Student: The target is the sublancin immunity protein SunI-like PH domain-containing protein from the Bacillus cereus group.

Target sequence: MLQVHVEKREEILKIEWQTAEIYIPLQEIVEITDDCMTCINMDCVANIGSSLYMDEKVMIKTKKLCYVLFGIDKYFILNKINL

Starting nanobody, numbered sequentially: QVQLVETGGGLVQPGGSLRLSCTASGFPLDNYGMRWVRQAPGKGLEWLSGIISIRDMTTYADSVKGRFTISRDNAKNTLYLQMNSLQPDDTAVYFCAAREIRDISGRIILNPRIYWGQGTQVTVSS

A model of the two together, with the target as the first chain:
């Protein structure tokens, strides 16, 4: 599948793509942006999703790791986070 | 100091309606995302609905969509949950929660601190 799947379970954001499953506690998330400069200086960047959607991406920044999701709008993520 | 207080719970018959209120004190809710969560006896927390102040976006869990409506009144600094068509499975303690969320030039900054109310009991029984 080319599309990243995002859902919320309790207080955890679950992110799936192909065989990868990533779990991010909601309280660890400190910033959501579509500005790629936000994650440039971080050593622990995870890129999730197909580069076919590289023009549409969102960065989910935690204290330790910045997650880059392709094909996902930041307001879709914000909606999930407020959950 | 932030404080959230839920009111409006009580005993209701199946098919009935209740409106829960969550009043914030010590701060205005202008930059907060708010949500309703419930805990049925012997079960974990179940998220029900949320509203984000910066865009006034609302969301619902599938289990309550169409029956529950989240809203807020900024003048009263209060969040509401209108609950219709209540069934025994809706019996739970209902909580509101708040998290500061700011949009700073397209960067959405989320405070890691989540504030919780003390809860209000809703019992649906004949």
């Amino acid at each position: 599948m080319l599309q990243v799947h995002v859902e919320k379970r309790e207080e955890i954001l679950k992110i799936e793509w192909q065989t990868a499953e990533i779990y991010i506690p909601l309280q660890e998330i400190v910033e959501i942006t579509d500005d790629c400069m936000t994650c440039i200086n971080m050593d622990c960047v995870a890129n999730i999703g197909s580069s076919l959607y590289m023009d549409e991406k969102v960065m989910i920044k935690t204290k330790k790791l910045c997650y880059v999701l392709f094909g996902i709008d930041k307001y879709f993520i914000l909606n999930k986070i407020n959950l | 100091q932030v404080q959230l207080v839920e009111t409006g719970g009580g005993l209701v018959q199946p098919g009935g309606s209740l409106r829960l209120s969550c009043t914030a004190s010590g701060f205005p809710l202008d930059n907060y995302g708010m949500r309703w969560v419930r805990q049925a006896p012997g079960k974990g927390l179940e998220w029900l609905s949320g509203i984000i102040s910066i865009r006034d976006m609302t969301t619902y869990a599938d289990s309550v969509k169409g029956r529950f409506t989240i809203s807020r009144d900024n003048a009263k600094n209060t969040l509401y949950l209108q609950m219709n068509s209540l069934q025994p499975d809706d019996t739970a303690v209902y909580f509101c929660a708040a998290r500061e969320i700011r949009d700073i030039s397209g960067r959405i900054i989320l405070n890691p601190r989540i504030y919780w109310g003390q809860g209000t009991q809703v019992t649906v029984s004949s």

Tutor: All structures and effects here are computed rather than measured, with each outcome resting on how a prediction rates the interface.

Student: What do R35Y, I52L and T59H do in the first trial?

Tutor: They give a predicted loss. The nanobody cannot be placed reliably with or without these CDR1 and CDR2 edits, so contacts offer no explanation.

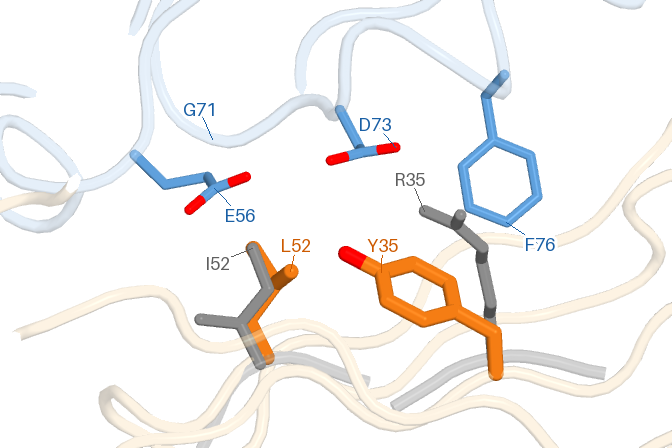
R35Y and I52L near target Glu56 and Phe76, with the old binder overlaid on the new pose, old side chains gray, new ones orange and target residues blue. The close-ups each come from a single predicted structure, whose polar contacts are dashed; a bond that most other predictions lack is treated as absent in the text.

Student: What about R55W in CDR2?

Tutor: It is predicted to destabilize the complex. An aromatic ring replaces a positive charge, and the pose stays uncertain.

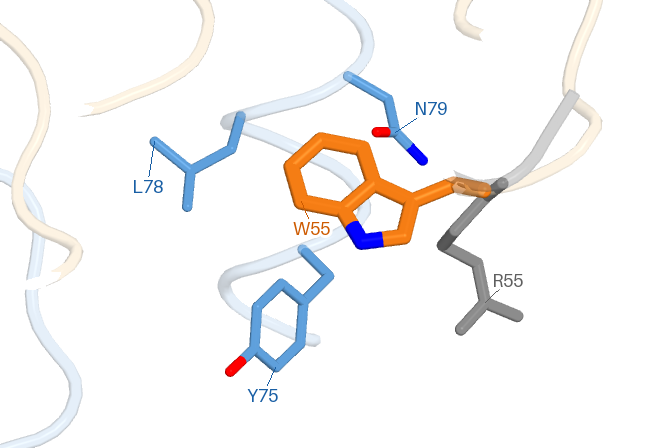
R55W in overlay, near target Tyr75, Leu78 and Asn79.

Student: And R35Y alone?

Tutor: That is also a predicted loss, with no dependable pose to interpret.

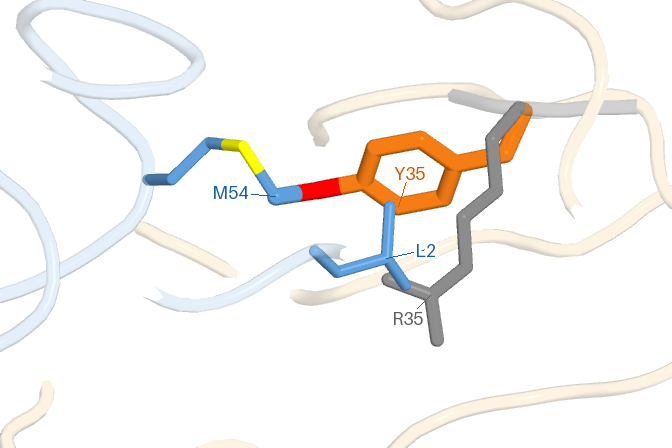
R35Y in overlay, near target Leu2 and Met54.

Student: How do G50Q, R99K and I108L fare?

Tutor: Together they bring a predicted loss. Both CDR3 edits are conservative, while glutamine adds bulk in CDR2, but the cause is unclear.

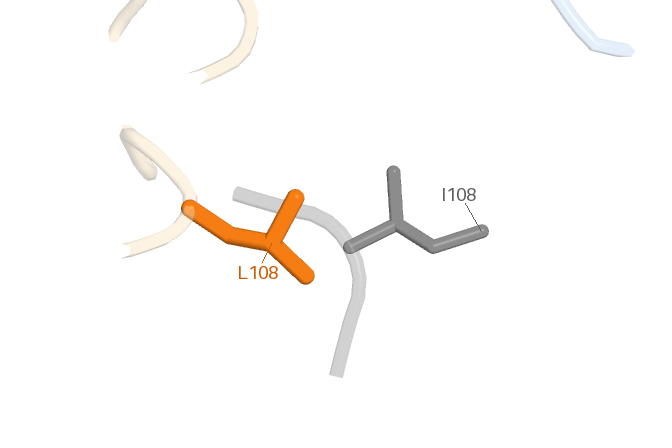
I108L in overlay, with no target residue nearby.

Student: What if R99E reverses that CDR3 charge?

Tutor: The reversal is predicted to destabilize the complex. With the placement unresolved, no particular charge pair can be blamed.

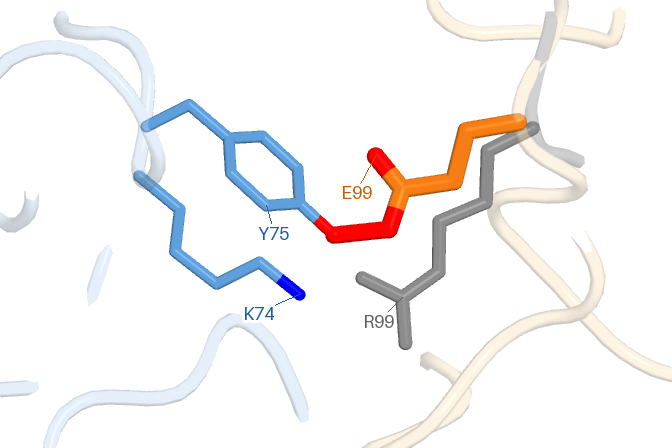
R99E in overlay, near target Lys74 and Tyr75.

Student: And G50I, R55T and M57L?

Tutor: A predicted loss follows. CDR2 becomes more hydrophobic and less positive without finding a convincing site.

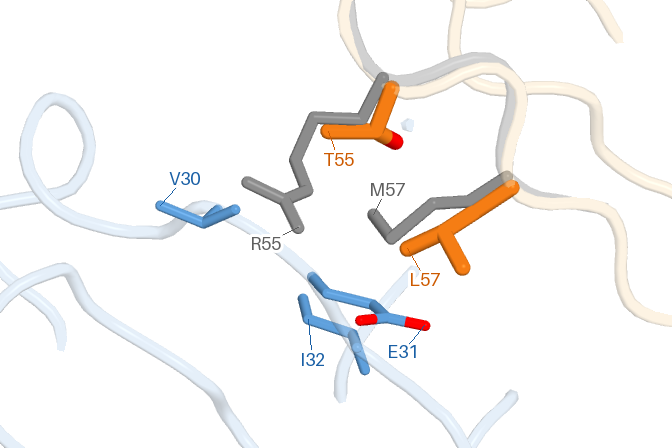
M57L and R55T in overlay, near target Val30, Glu31 and Ile32.

Student: What comes of R35S with I108F?

Tutor: The pair gives a predicted loss. Shrinking a CDR1 side chain and enlarging one in CDR3 leaves the pose in doubt.

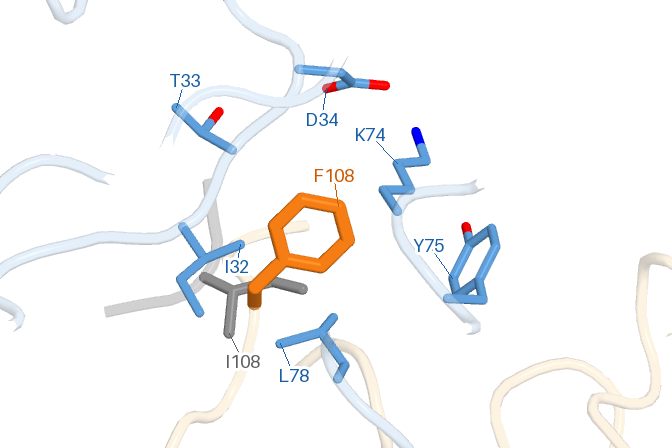
I108F near target Ile32, Lys74, Tyr75 and Leu78.

Student: And G50E with I52M?

Tutor: These are predicted to destabilize the complex. The added acid and flexible methionine have no trustworthy contacts, and the starting nanobody remains the parent sequence.

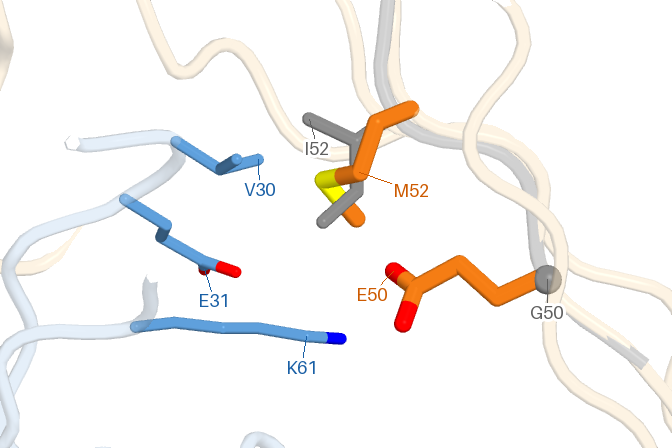
I52M and G50E in overlay, near target Val30, Glu31 and Lys61.

Student: What happens with I52L and D103E?

Tutor: They give a predicted gain and enter the parent sequence. A credible pose emerges, with binder Leu52 resting against target Leu78. In CDR3, Glu103 forms a salt bridge with target Lys74 and both hydrogen-bonds to and lies against target Tyr75. Glutamate's extra methylene may help it reach these helix residues, but neither edit is tested alone.

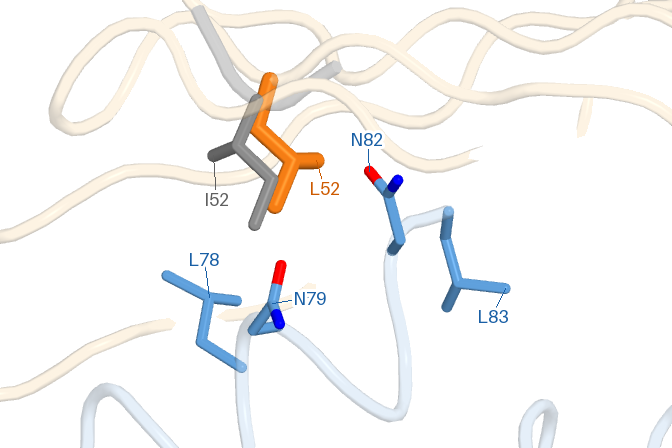
I52L near target Leu78, Asn79, Asn82 and Leu83.

Student: How about G50H, R107H and I109V?

Tutor: The result is a predicted loss. Binder His50 adds hydrogen bonds to target Asn79 and Asn82. In CDR3, however, His107 trades arginine's salt bridge with target Glu31 for hydrogen bonds to target Glu31, Thr33 and Asp35. The smaller binder Val109 loses contact with that glutamate, and binder Leu110 stops packing against target Val30 and Glu31. The new polar contacts may not repay a looser fit along this strand.

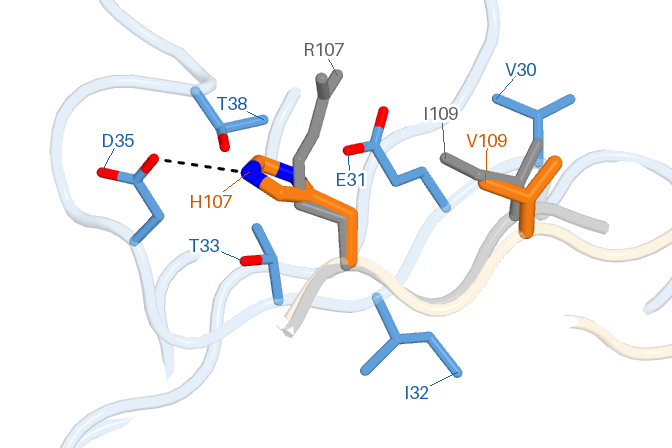
R107H and I109V near target Val30, Glu31, Thr33 and Asp35.

Student: What does L110I do?

Tutor: It is predicted to stabilize the complex and is carried forward. This CDR3 residue keeps its main-chain hydrogen bond with target Val30 and its packing against target Val30 and Ile32, while exchanging target Glu31 for Leu83. Isoleucine branches closer to the backbone and favors extended conformations, which plausibly suits pairing with a strand bearing hydrophobic side chains.

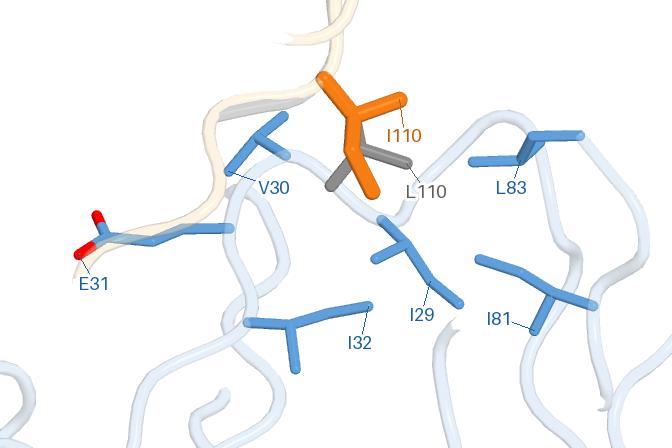
L110I near target Val30, Glu31, Ile32 and Leu83.

Student: And G50T with P112L?

Tutor: Predicted stability is essentially unchanged, so the parent sequence stays. Binder Thr50 hydrogen-bonds to the backbone of target Asn82, and binder Leu112 leans on target Val30, whereas the old residues only grazed the target. Extra contacts need not mean a better design.

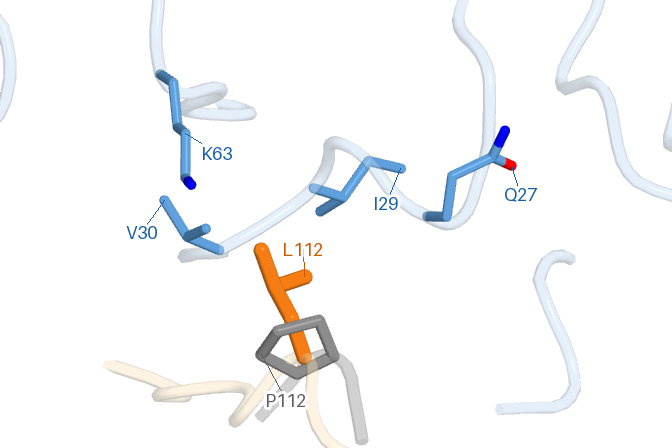
P112L near target Gln27, Ile29 and Val30.

Student: What about T59G and I110Y?

Tutor: They cause a large predicted loss. Binder Tyr110 retains the backbone bond to target Val30 and reaches target Ile29 and Ile81, but binder Ile108 loses its packing against target Tyr75. The bulky ring may shift CDR3, or glycine may loosen CDR2, where Thr59 only brushed the target. This trial cannot separate the two.

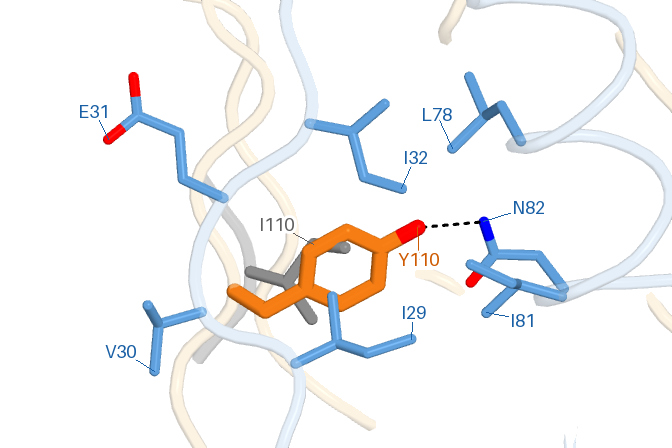
I110Y near target Ile29, Val30, Ile32 and Ile81.

Student: How do E103Y and I109L turn out?

Tutor: They are predicted to destabilize the complex severely, and the pose becomes unreliable. Tyrosine cannot reproduce the salt bridge from binder Glu103 to target Lys74, a plausible cause, though leucine may also disturb the fit of binder Ile109 against target Glu31.

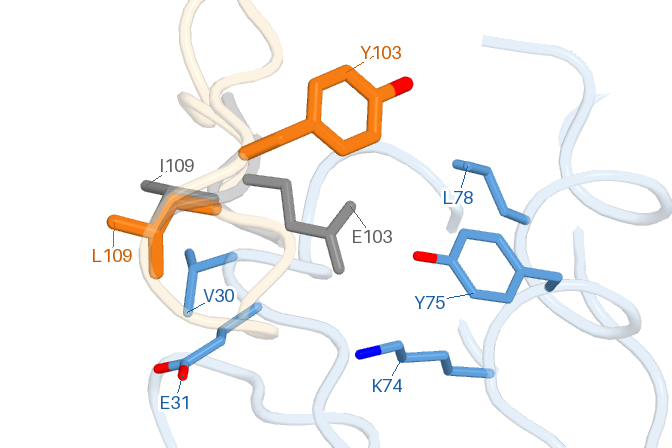
E103Y and I109L near target Glu31, Lys74 and Tyr75.

Student: And T59V with E103T?

Tutor: Again there is a large predicted loss and no settled pose. Threonine is short and neutral, a poor substitute for glutamate beside target Lys74 and Tyr75. Both trials that remove binder Glu103 suggest it matters, but each has another edit, here one removing a hydroxyl near target Asn79 and Asn82.

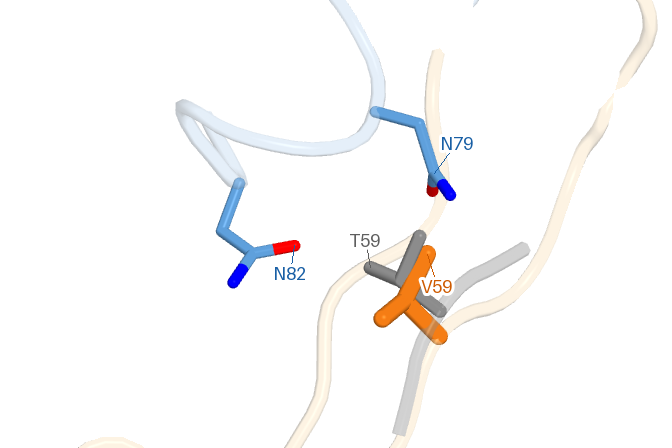
T59V near target Asn79 and Asn82.

Student: What follows from R99I and R107Q?

Tutor: The predicted loss is large, and the placement turns uncertain. In the parent sequence, Arg107 lies across target Glu31 and Thr33 and pairs with the glutamate's charge, while binder Arg99 only skims target Leu83. Losing the salt bridge seems the likelier cause, although both CDR3 charges vanish together.

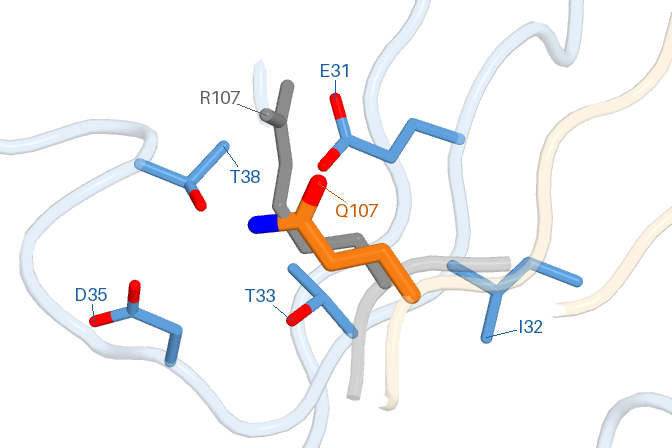
R107Q near target Glu31, Thr33 and Asp35.

Student: What about P28S, T58I and S105R?

Tutor: This trio yields a predicted gain and joins the parent sequence. Binder Thr58 had a glancing contact with target Asn79, and none of the new residues, one in each CDR, touches the target consistently. Contacts do not explain this result.

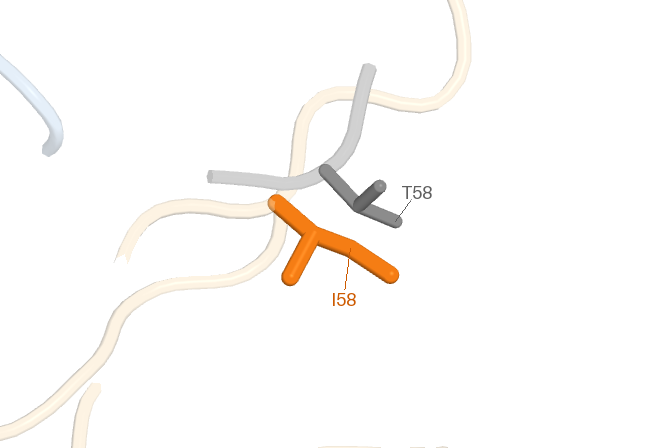
T58I, with no target residue nearby.

Student: And R35N with R113E?

Tutor: They are predicted to stabilize the complex, and both are kept. Binder position 35 gives up a salt bridge with target Glu11, and the shorter asparagine sits against target Leu83, hydrogen-bonding to its backbone. Binder Leu52 and Met57 also close on that leucine, while binder Ile110 lets go of it. CDR1 and CDR2 may now fit better around the end of the target chain. Binder position 113 has no lasting contact before or after, but its charge reversal could contribute.

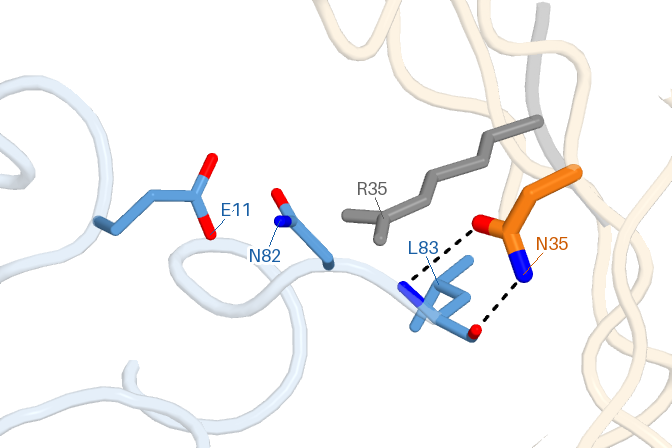
R35N near target Glu11, Asn82 and Leu83.

Student: What do R55Y and R99L do?

Tutor: They produce a large predicted loss and are dropped. Binder Tyr55 touches target Leu78 as well as Tyr75, which arginine already reached, but binder Ile54 loses both, suggesting that the ring displaces its neighbor. Binder Leu99 also cannot make arginine's hydrogen bond to the backbone of target Asn82. Either edit could be responsible.

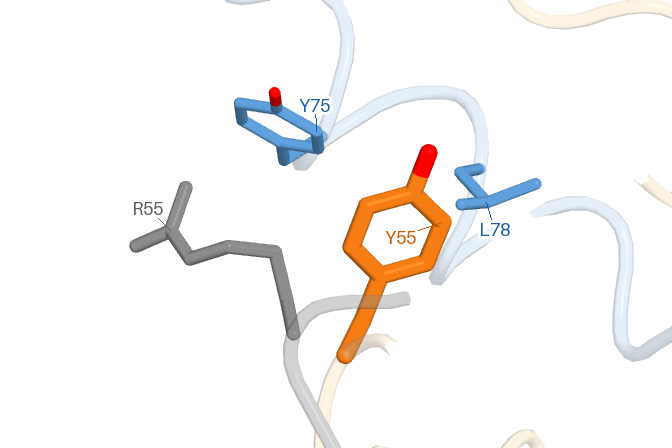
R55Y near target Tyr75 and Leu78.

Student: Which design is best overall?

Tutor: The one carrying P28S, R35N, I52L, T58I, D103E, S105R, L110I and R113E. It shows a large predicted gain over the start and a confidently modelled interface.

Its sequence is: QVQLVETGGGLVQPGGSLRLSCTASGFSLDNYGMNWVRQAPGKGLEWLSGILSIRDMITYADSVKGRFTISRDNAKNTLYLQMNSLQPDDTAVYFCAAREIREIRGRIIINPEIYWGQGTQVTVSS

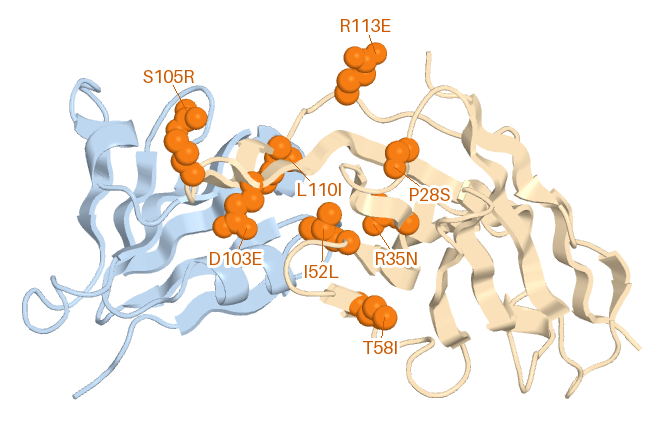
The whole final complex, with the target pale blue, the binder pale orange and side chains that differ from the start as orange spheres.

Student: So what does this target want from a binder?

Tutor: The predictions favor a CDR3 running alongside the target strand, with binder Ile108 and Ile110 pairing backbone to backbone with target Ile32 and Val30. At binder position 110, isoleucine is preferred to leucine, the only gain traced to a single edit. They also favor long, complementary charged side chains: binder Glu103 for target Lys74, and binder Arg107 for target Glu31.

On the target helix, they favor hydrophobic cover for Leu78 from binder Leu52, Ile54 and Met57. At the target's tail, binder Asn35 and Arg99 supply hydrogen bonds to the backbones of target Leu83 and Asn82, respectively.

They argue against removing the charges at binder positions 103 and 107, putting aliphatic residues at 99, or placing aromatic rings at 55 and 110, though most of that evidence comes from combined edits. A new contact tends not to pay when established ones are lost alongside it.